A nanobody against 5-carboxymethyl-2-hydroxymuconate isomerase

An aspartate sat at the middle of this site, on a helix with a glutamate about one turn away on either side. The target was 5-carboxymethyl-2-hydroxymuconate isomerase from an unclassified Marinomonas, and the binder was a nanobody. All structures and outcomes here came from computational prediction, and none from the bench.

Target sequence: MPHCIIEYASALKGQIEIETLMDKVTEGCLKSALFELKDIKTRAISYDYYQSAGQTDNADFIHIEVKLLAGRNMLQRKLLSKSILDSVLVLPLAKVSVTVEINDLDTECYAKQILN

Starting nanobody: QVQLVESGGGLVQAGGSLRLSCAASGITFSLASMAWYRQDPGKQRALVARISRFGITRYDDSVKGRFTISRDNAKNTVHLQMNSLKPEDTAVYYCNALDTNTYTYYWGQGTQVTVSS

Backbone model:
Amino acid sequence: MPHCIIEYASALKGQIEIETLMDKVTEGCLKSALFELKDIKTRAISYDYYQSAGQTDNADFIHIEVKLLAGRNMLQRKLLSKSILDSVLVLPLAKVSVTVEINDLDTECYAKQILN
Amino acid sequence: QVQLVESGGGLVQAGGSLRLSCAASGITFSLASMAWYRQDPGKQRALVARISRFGITRYDDSVKGRFTISRDNAKNTVHLQMNSLKPEDTAVYYCNALDTNTYTYYWGQGTQVTVSS
């Protein structure tokens, strides 16, 4: 815990390595001091079809959703989103909207089992 | 000045093993993504294995289960353990580093691996 879900415009596949994007999200999570490396889970999916109303020539995006167990305060969640954003912005991105969303999960409704 | 120096290549019989090593200097190794590429004559370099700064690995399908990439951040080295070698594995192997702070790629000079039948 947390789960970091990366959604991105498929046009970015030729511009940056997606594994490096995933590593930068992990780095941002670590810089927040809220998590241990072993607990951070990342995954990415690209979209072939996307729009931004009013922009016909640049709708490229990266959107990062972080799902975590509730219990962090507003300042901690703000620092988490900022830390992730800052780490991603080191990448040589141009004309791309980068957004980070922090979502608390209901701790009592979260279930986990590791199968070996 | 960044330098990547490969070693451990050579001639080996099919079914044998080799261990490639790459020593890095001039970079902050713990912040670098490391990889091994191979090059066949007249072709572009192709990824063989990658290891992120966090130790997450990726392999080309043709080498999964036979090759293992590892890194030693204390010694600034990355290794490729090559087992069950086949003649098709014959190529020049290059060490690669991606500096994740500058998004700059660095390459070694390459080491020849030759697998005889």

Residues were numbered sequentially along each chain, without an antibody numbering scheme. The aspartate was target D23, flanked by E19 and E27. The starting nanobody met the target through CDR2 (R50, R53, F54) and CDR3 (T100, Y103, Y105). It served as the first lead, and each variant was built on and compared with the current lead.

For the R53→E variant, predicted affinity declined sharply. Binder R53, in CDR2, had formed a salt bridge with target E27, and the variant could not be placed reliably on the target. Reversing the charge probably turned an attraction into a repulsion.

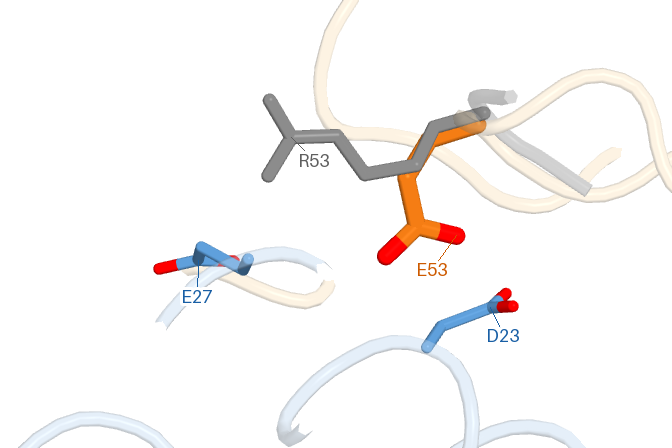
R53→E laid onto the earlier pose near target D23 and E27, with the old side chain gray, the new one orange and target residues blue. Dashes in these pictures mark polar contacts in a single prediction; the discussion ignores those that don't recur across predictions.

With F54→N and Y103→D, the nanobody was predicted to bind far more loosely. Binder F54 had rested against target D23, T26, E27, L30 and L37, while Y103 had covered I16, T20, L91 and P92 and hydrogen-bonded to the E17 backbone. No dependable complex emerged. Both substitutions put small polar groups against partly greasy surfaces, so either could have been responsible.

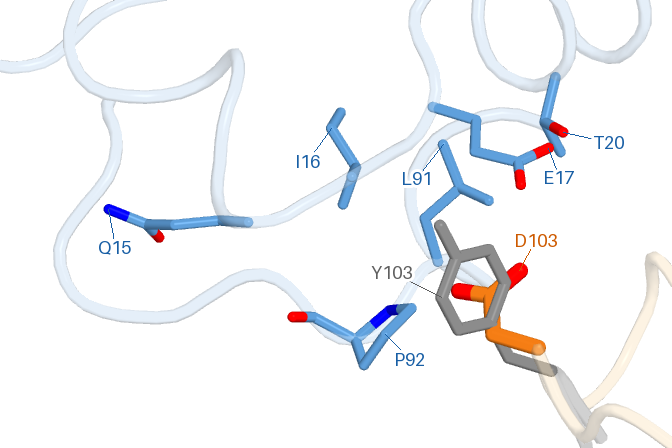
Y103→D laid onto the earlier pose near target I16, E17, T20, L91 and P92.

For L98→R, modelled affinity fell far below that of the current lead. Binder L98, in CDR3, had only grazed target E17 and T20. Arginine might seem a natural partner for E17, yet the docking became uncertain, a result that so light a contact did not explain.

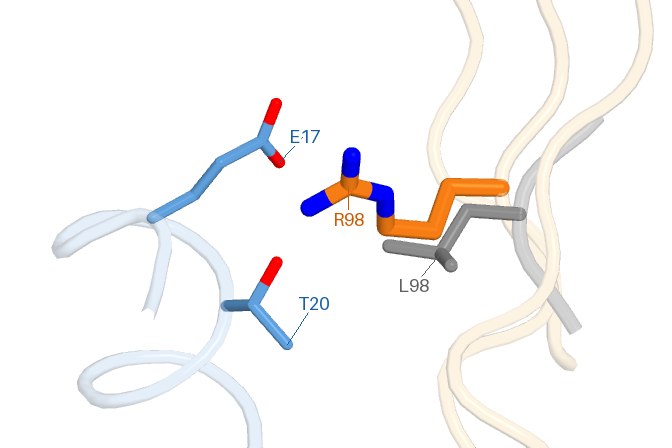
L98→R beside target E17 and T20.

The pair T100→V and Y105→L was strongly unfavorable for predicted binding. Binder T100 had lain against target T20, with a backbone hydrogen bond to K24, and Y105 had both touched and hydrogen-bonded to E17. No convincing pose remained. Each substitution removed a hydroxyl from a polar neighborhood, though their effects could not be separated.

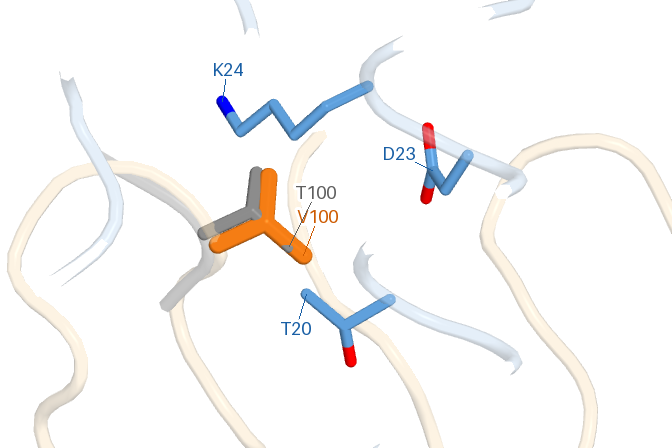
T100→V beside target T20, D23 and K24.

For R53→K, computed affinity declined. Lysine kept the positive charge that had paired with target E27, but the model no longer settled on a pose. Charge alone thus seemed insufficient, perhaps because arginine reaches farther and offers a broad, flat hydrogen-bonding group.

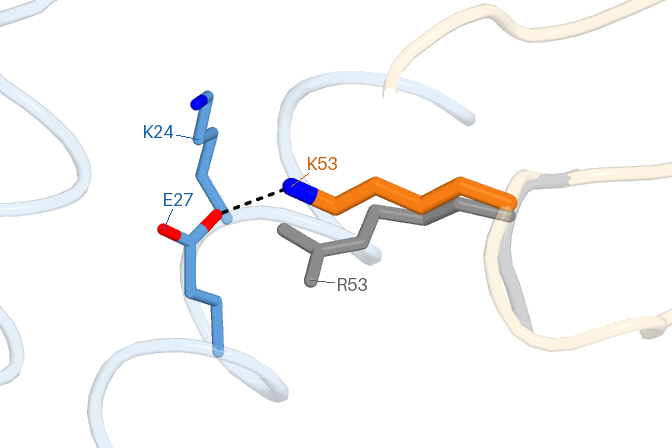
R53→K beside target K24 and E27.

With R53→K and F54→Q together, the nanobody was expected to bind far more loosely, and its placement was unresolved. The drop exceeded that for R53→K alone, suggesting an added cost from removing the ring that had lain against target L30 and L37.

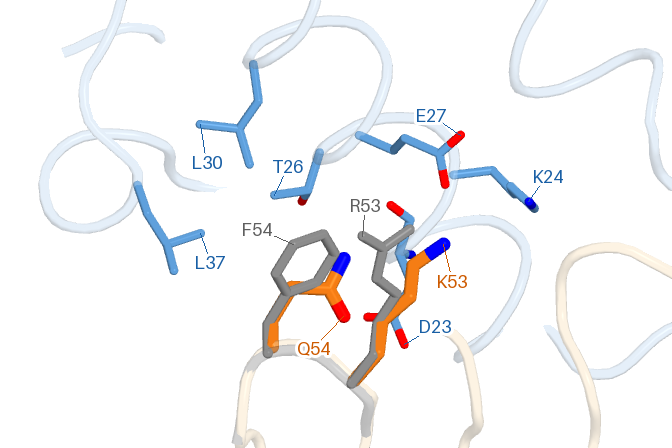
F54→Q and R53→K laid onto the earlier pose near target D23, T26, E27, L30 and L37.

For T100→E, predicted affinity rose, and this variant became the current lead. Binder E100 kept the contact with target T20 and the backbone hydrogen bond to K24, and it also reached D23. That brought two negative charges close together, normally a warning sign. The longer side chain's extra packing may have outweighed the repulsion, perhaps helped by the positive K24 nearby.

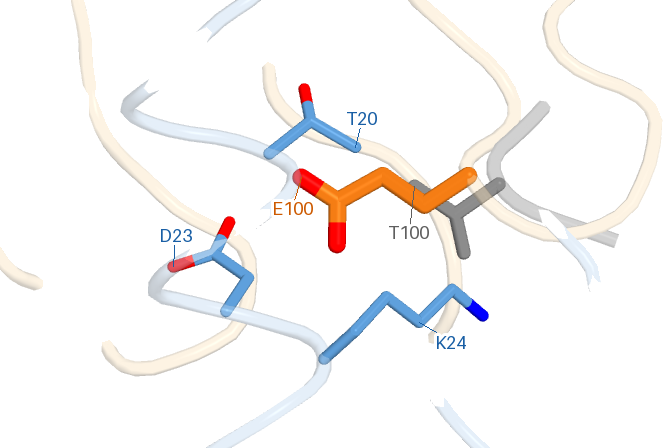
T100→E beside target T20, D23 and K24.

The combination of R50→P and R58→L was highly unfavorable for modelled binding. In the current lead, both CDR2 arginines had formed salt bridges with target E19. The variant lacked a trustworthy pose. Losing these charge partners was a plausible cause, although proline could also have distorted the binder's backbone.

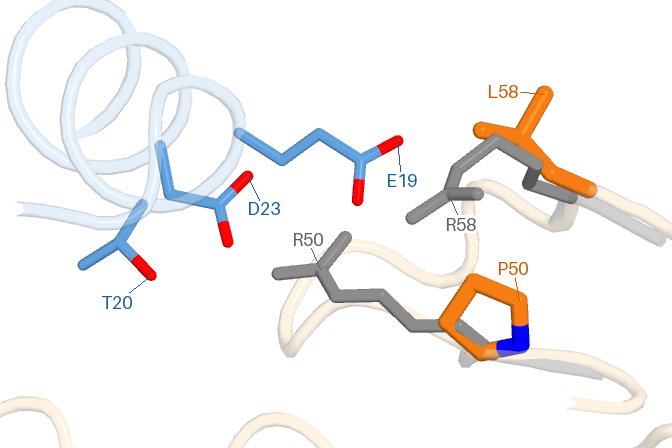
R50→P and R58→L laid onto the earlier pose near target E19, T20 and D23.

For R53→A with N101→K, predicted affinity declined steeply. Binder R53 had bridged to target E27 despite lying near the positive K24, and N101, in CDR3, had hydrogen-bonded to K24. The complex became ill-defined. Alanine could not form the bridge, and the new lysine may have repelled K24.

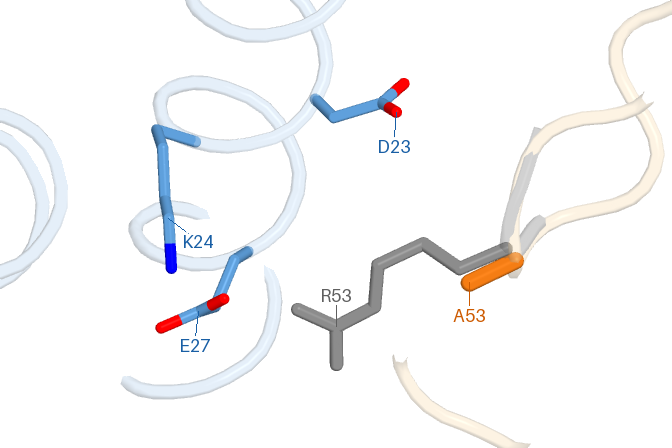
R53→A laid onto the earlier pose near target D23, K24 and E27.

With T28→I and Y103→V, the nanobody was predicted to bind more tightly, and both substitutions were carried forward. Binder position 28, in CDR1, had no consistent target contact before or after. V103 gave up most of the tyrosine's contacts and touched only target P92.

Elsewhere, binder S52 and the R53 backbone gained hydrogen bonds to target D23. R50 gained packing against E17 and lost its bridge to E19, and R53 no longer lay close to K24. A smaller residue at 103 may have let CDR2 settle better, but neither substitution was tested alone.

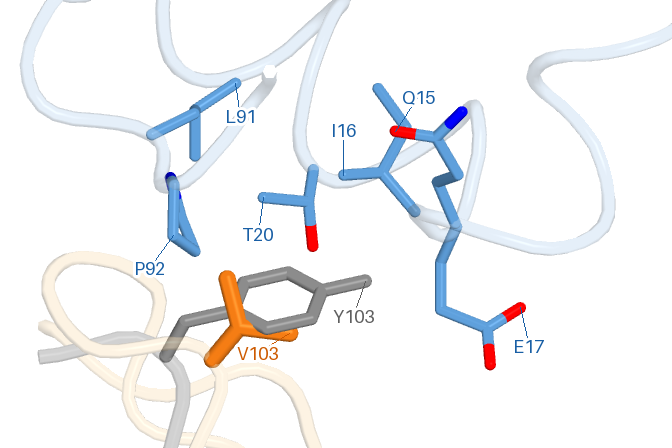
Y103→V beside target I16, E17, T20, L91 and P92.

For A32→Y with I56→A, computed affinity rose, making this the current lead. Binder position 32, in CDR1, formed no lasting target contact with either side chain. In CDR2, I56 had touched target E19 and M22, whereas A56 reached only E19, and binder N101 also lost contact with V90. These losses did not explain the gain, and the credit could not be divided.

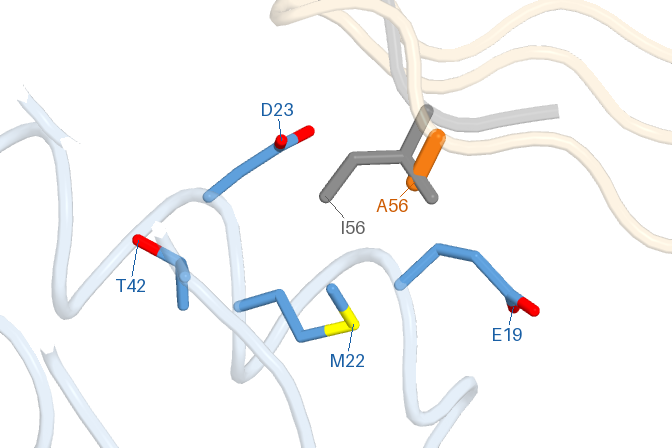
I56→A beside target E19, M22 and D23.

The Y105→R substitution was unfavorable for predicted binding. At this CDR3 position, a hydrogen bond to target E17 became a salt bridge, and binder R50 regained its bridge to E19. However, R58 lost its own bridge to E17, and E100 lost a hydrogen bond to T20. The new arginine may have competed for a glutamate that already had partners.

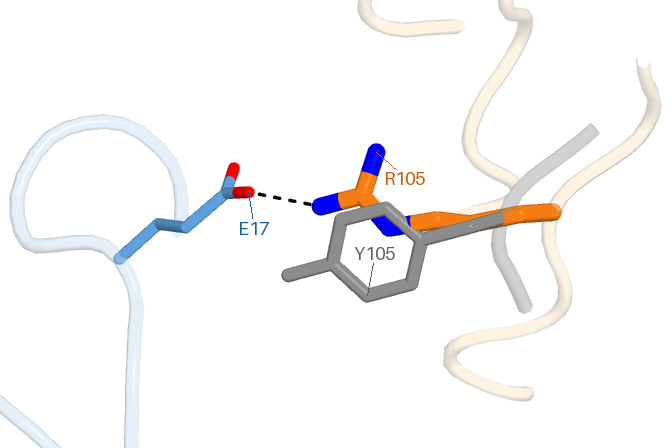
Y105→R beside target E17.

For F54→K with N101→G, modelled affinity declined greatly, and no clear binding arrangement was found. Binder F54 had spanned the patch from target D23 to L37, with a backbone hydrogen bond to D23, and N101 had hydrogen-bonded to K24. Lysine was probably a poor cover for the leucines, while glycine had no side chain to offer K24.

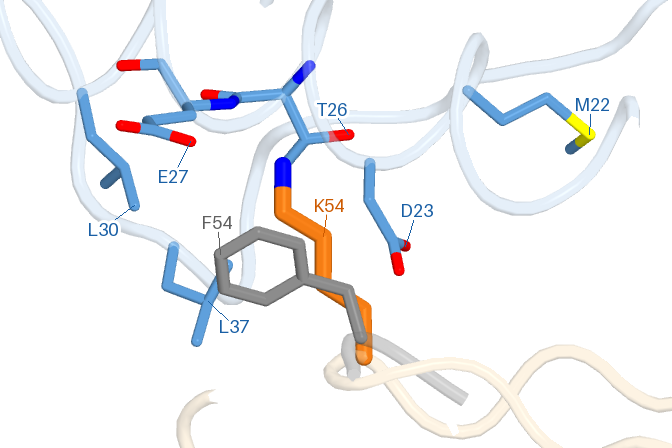
F54→K laid onto the earlier pose near target D23, T26, E27, L30 and L37.

With S52→G and E100→S, the nanobody was expected to bind more loosely. Binder S52, in CDR2, had touched target E19 and hydrogen-bonded to D23, but glycine only brushed them. S100 still touched T20, without the glutamate's hydrogen bonds or its contact with D23. F54 also lost its hydrogen bond to D23 and its packing on E27. Shortening both side chains apparently loosened the hold on the helix.

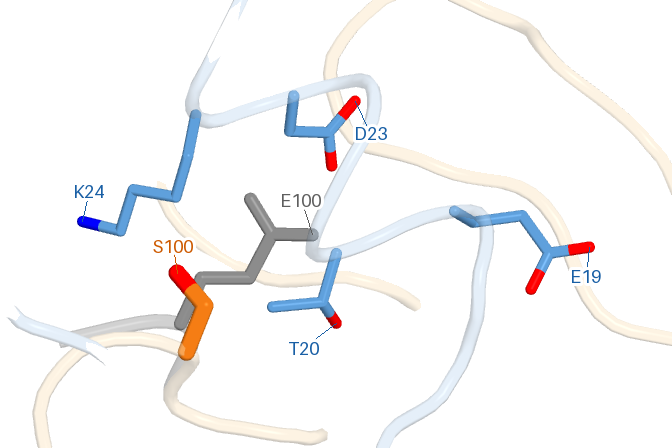
E100→S beside target E19, T20, D23 and K24.

For F54→Q with V103→L, predicted affinity fell a long way, leaving the pose in doubt. The phenylalanine's broad contact with target D23, T26, E27, L30 and L37 was again the likelier loss, since V103 had touched only P92. A poor fit for leucine could not be excluded.

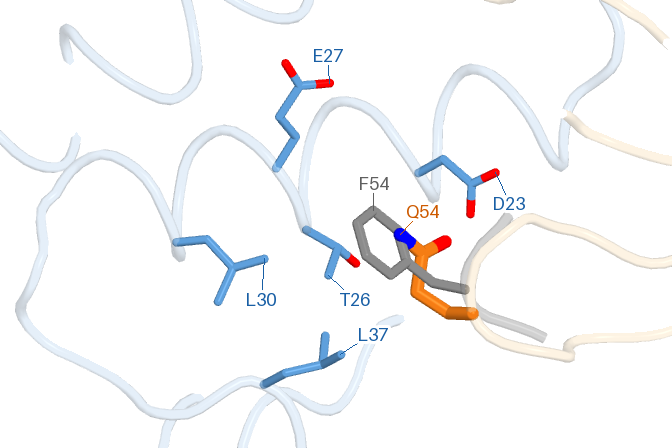
F54→Q laid onto the earlier pose near target D23, T26, E27, L30 and L37.

On its own, E100→S was strongly unfavorable for computed binding. Serine merely skimmed target T20, K24 and L91, and the hydrogen bonds to T20 and K24 were gone. Removing the repulsion with D23 did not compensate, which suggested that glutamate's reach mattered more. The contacts left unexplained why the loss had been milder alongside S52→G.

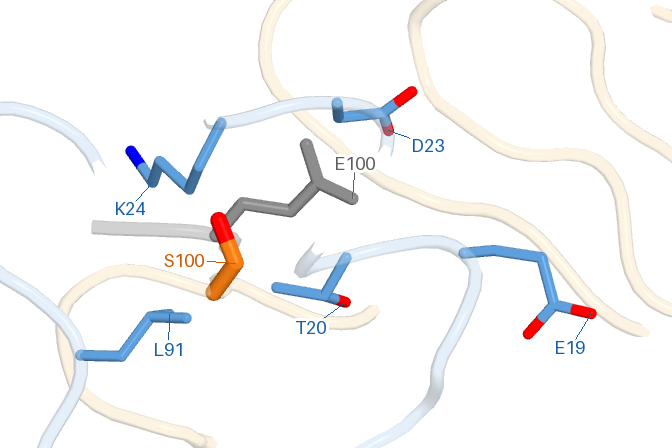
E100→S beside target T20, D23, K24 and L91.

For S52→T with R53→T, predicted affinity declined sharply. Binder T52 packed against target E19 and D23 without the serine's hydrogen bond, while T53 hydrogen-bonded to D23 but made no bridge to E27. The backbone hydrogen bonds from F54 to D23 and from E100 to K24 also disappeared. New contacts at target I16 and V90 seemed a poor exchange for these polar links.

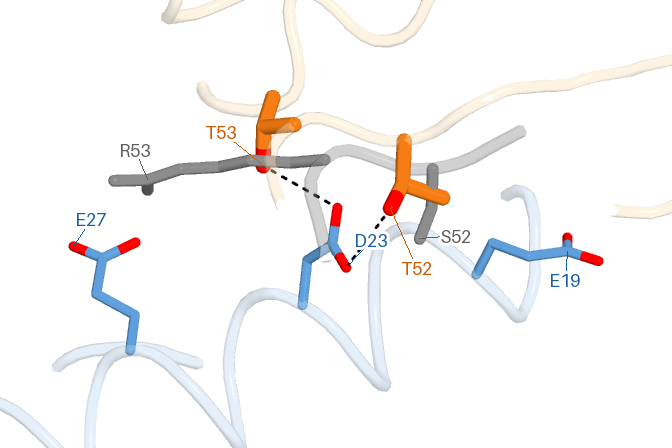
S52→T and R53→T beside target E19, D23 and E27.

With S52→H and L98→I, the nanobody was predicted to bind much more loosely and had no reliable pose. Histidine may have been too bulky where binder S52 had fitted against target E19 and D23. Isoleucine, which branches nearer the backbone, could also have disturbed the packing of position 98 against E17.

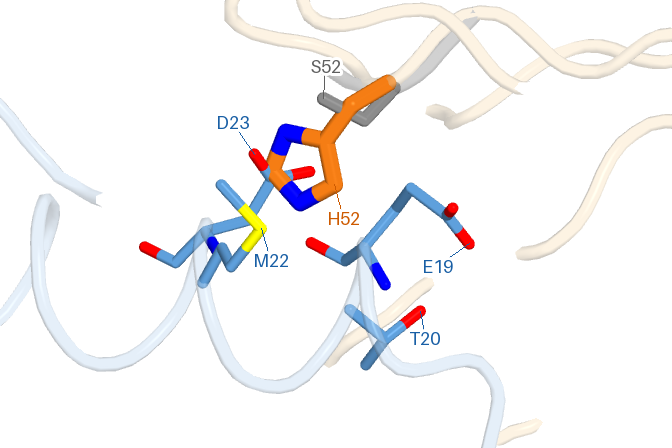
S52→H laid onto the earlier pose near target E19, T20, M22 and D23.

For R53→V with E100→S, modelled affinity fell relative to the current lead. Binder V53 kept the backbone hydrogen bond to target D23 and packed against it, but the E27 salt bridge was lost. S100 again made only glancing contacts. The decline was smaller than for E100→S alone, for no reason evident in the contacts.

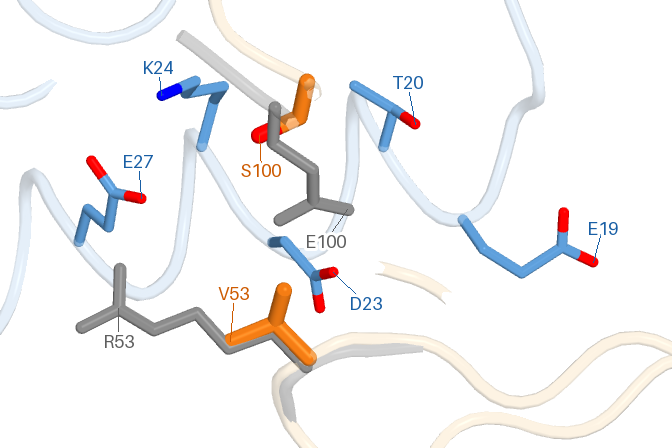
E100→S and R53→V beside target T20, D23, K24 and E27.

The best design overall carried T28→I, A32→Y, I56→A, T100→E and Y103→V. It was predicted to bind far better than the starting nanobody, with a confidently modelled interface.

Final nanobody: QVQLVESGGGLVQAGGSLRLSCAASGIIFSLYSMAWYRQDPGKQRALVARISRFGATRYDDSVKGRFTISRDNAKNTVHLQMNSLKPEDTAVYYCNALDENTVTYYWGQGTQVTVSS

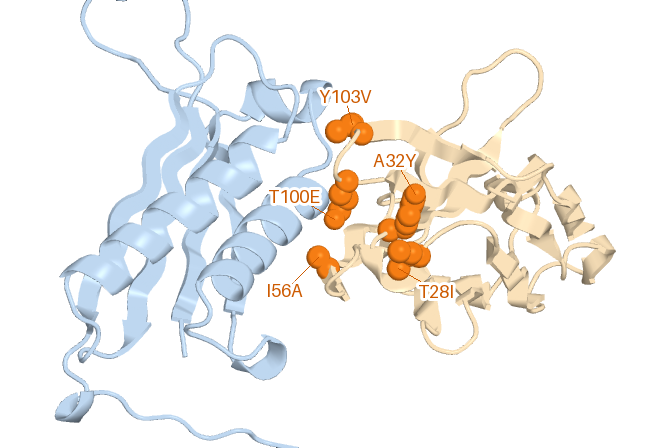
The whole final complex, with the target pale blue, the binder pale orange and the side chains that differ from the start shown as orange spheres.

The predictions favored a binder whose CDR2 matched the acidic face of the target. That meant arginine at 53 for target E27, arginines at 50 and 58 for E17 and E19, and a small serine at 52 hydrogen-bonding to D23. They also favored phenylalanine at 54, against target L30 and L37, although every replacement there came with a second substitution.

In CDR3, the predictions preferred glutamate at 100 along target T20, D23 and K24, and tyrosine over arginine at 105 for E17. The best design also kept leucine at 98 against E17 and asparagine at 101 for K24. Smaller side chains at 56 and 103 were accommodated, though their individual benefit remained unknown.

The predictions argued against replacing R53, even with lysine, putting polar residues at 54, or shortening E100 to serine, and less directly against bulk at 52. They also discouraged extra arginines at 98 or 105, even with an acidic target residue close by.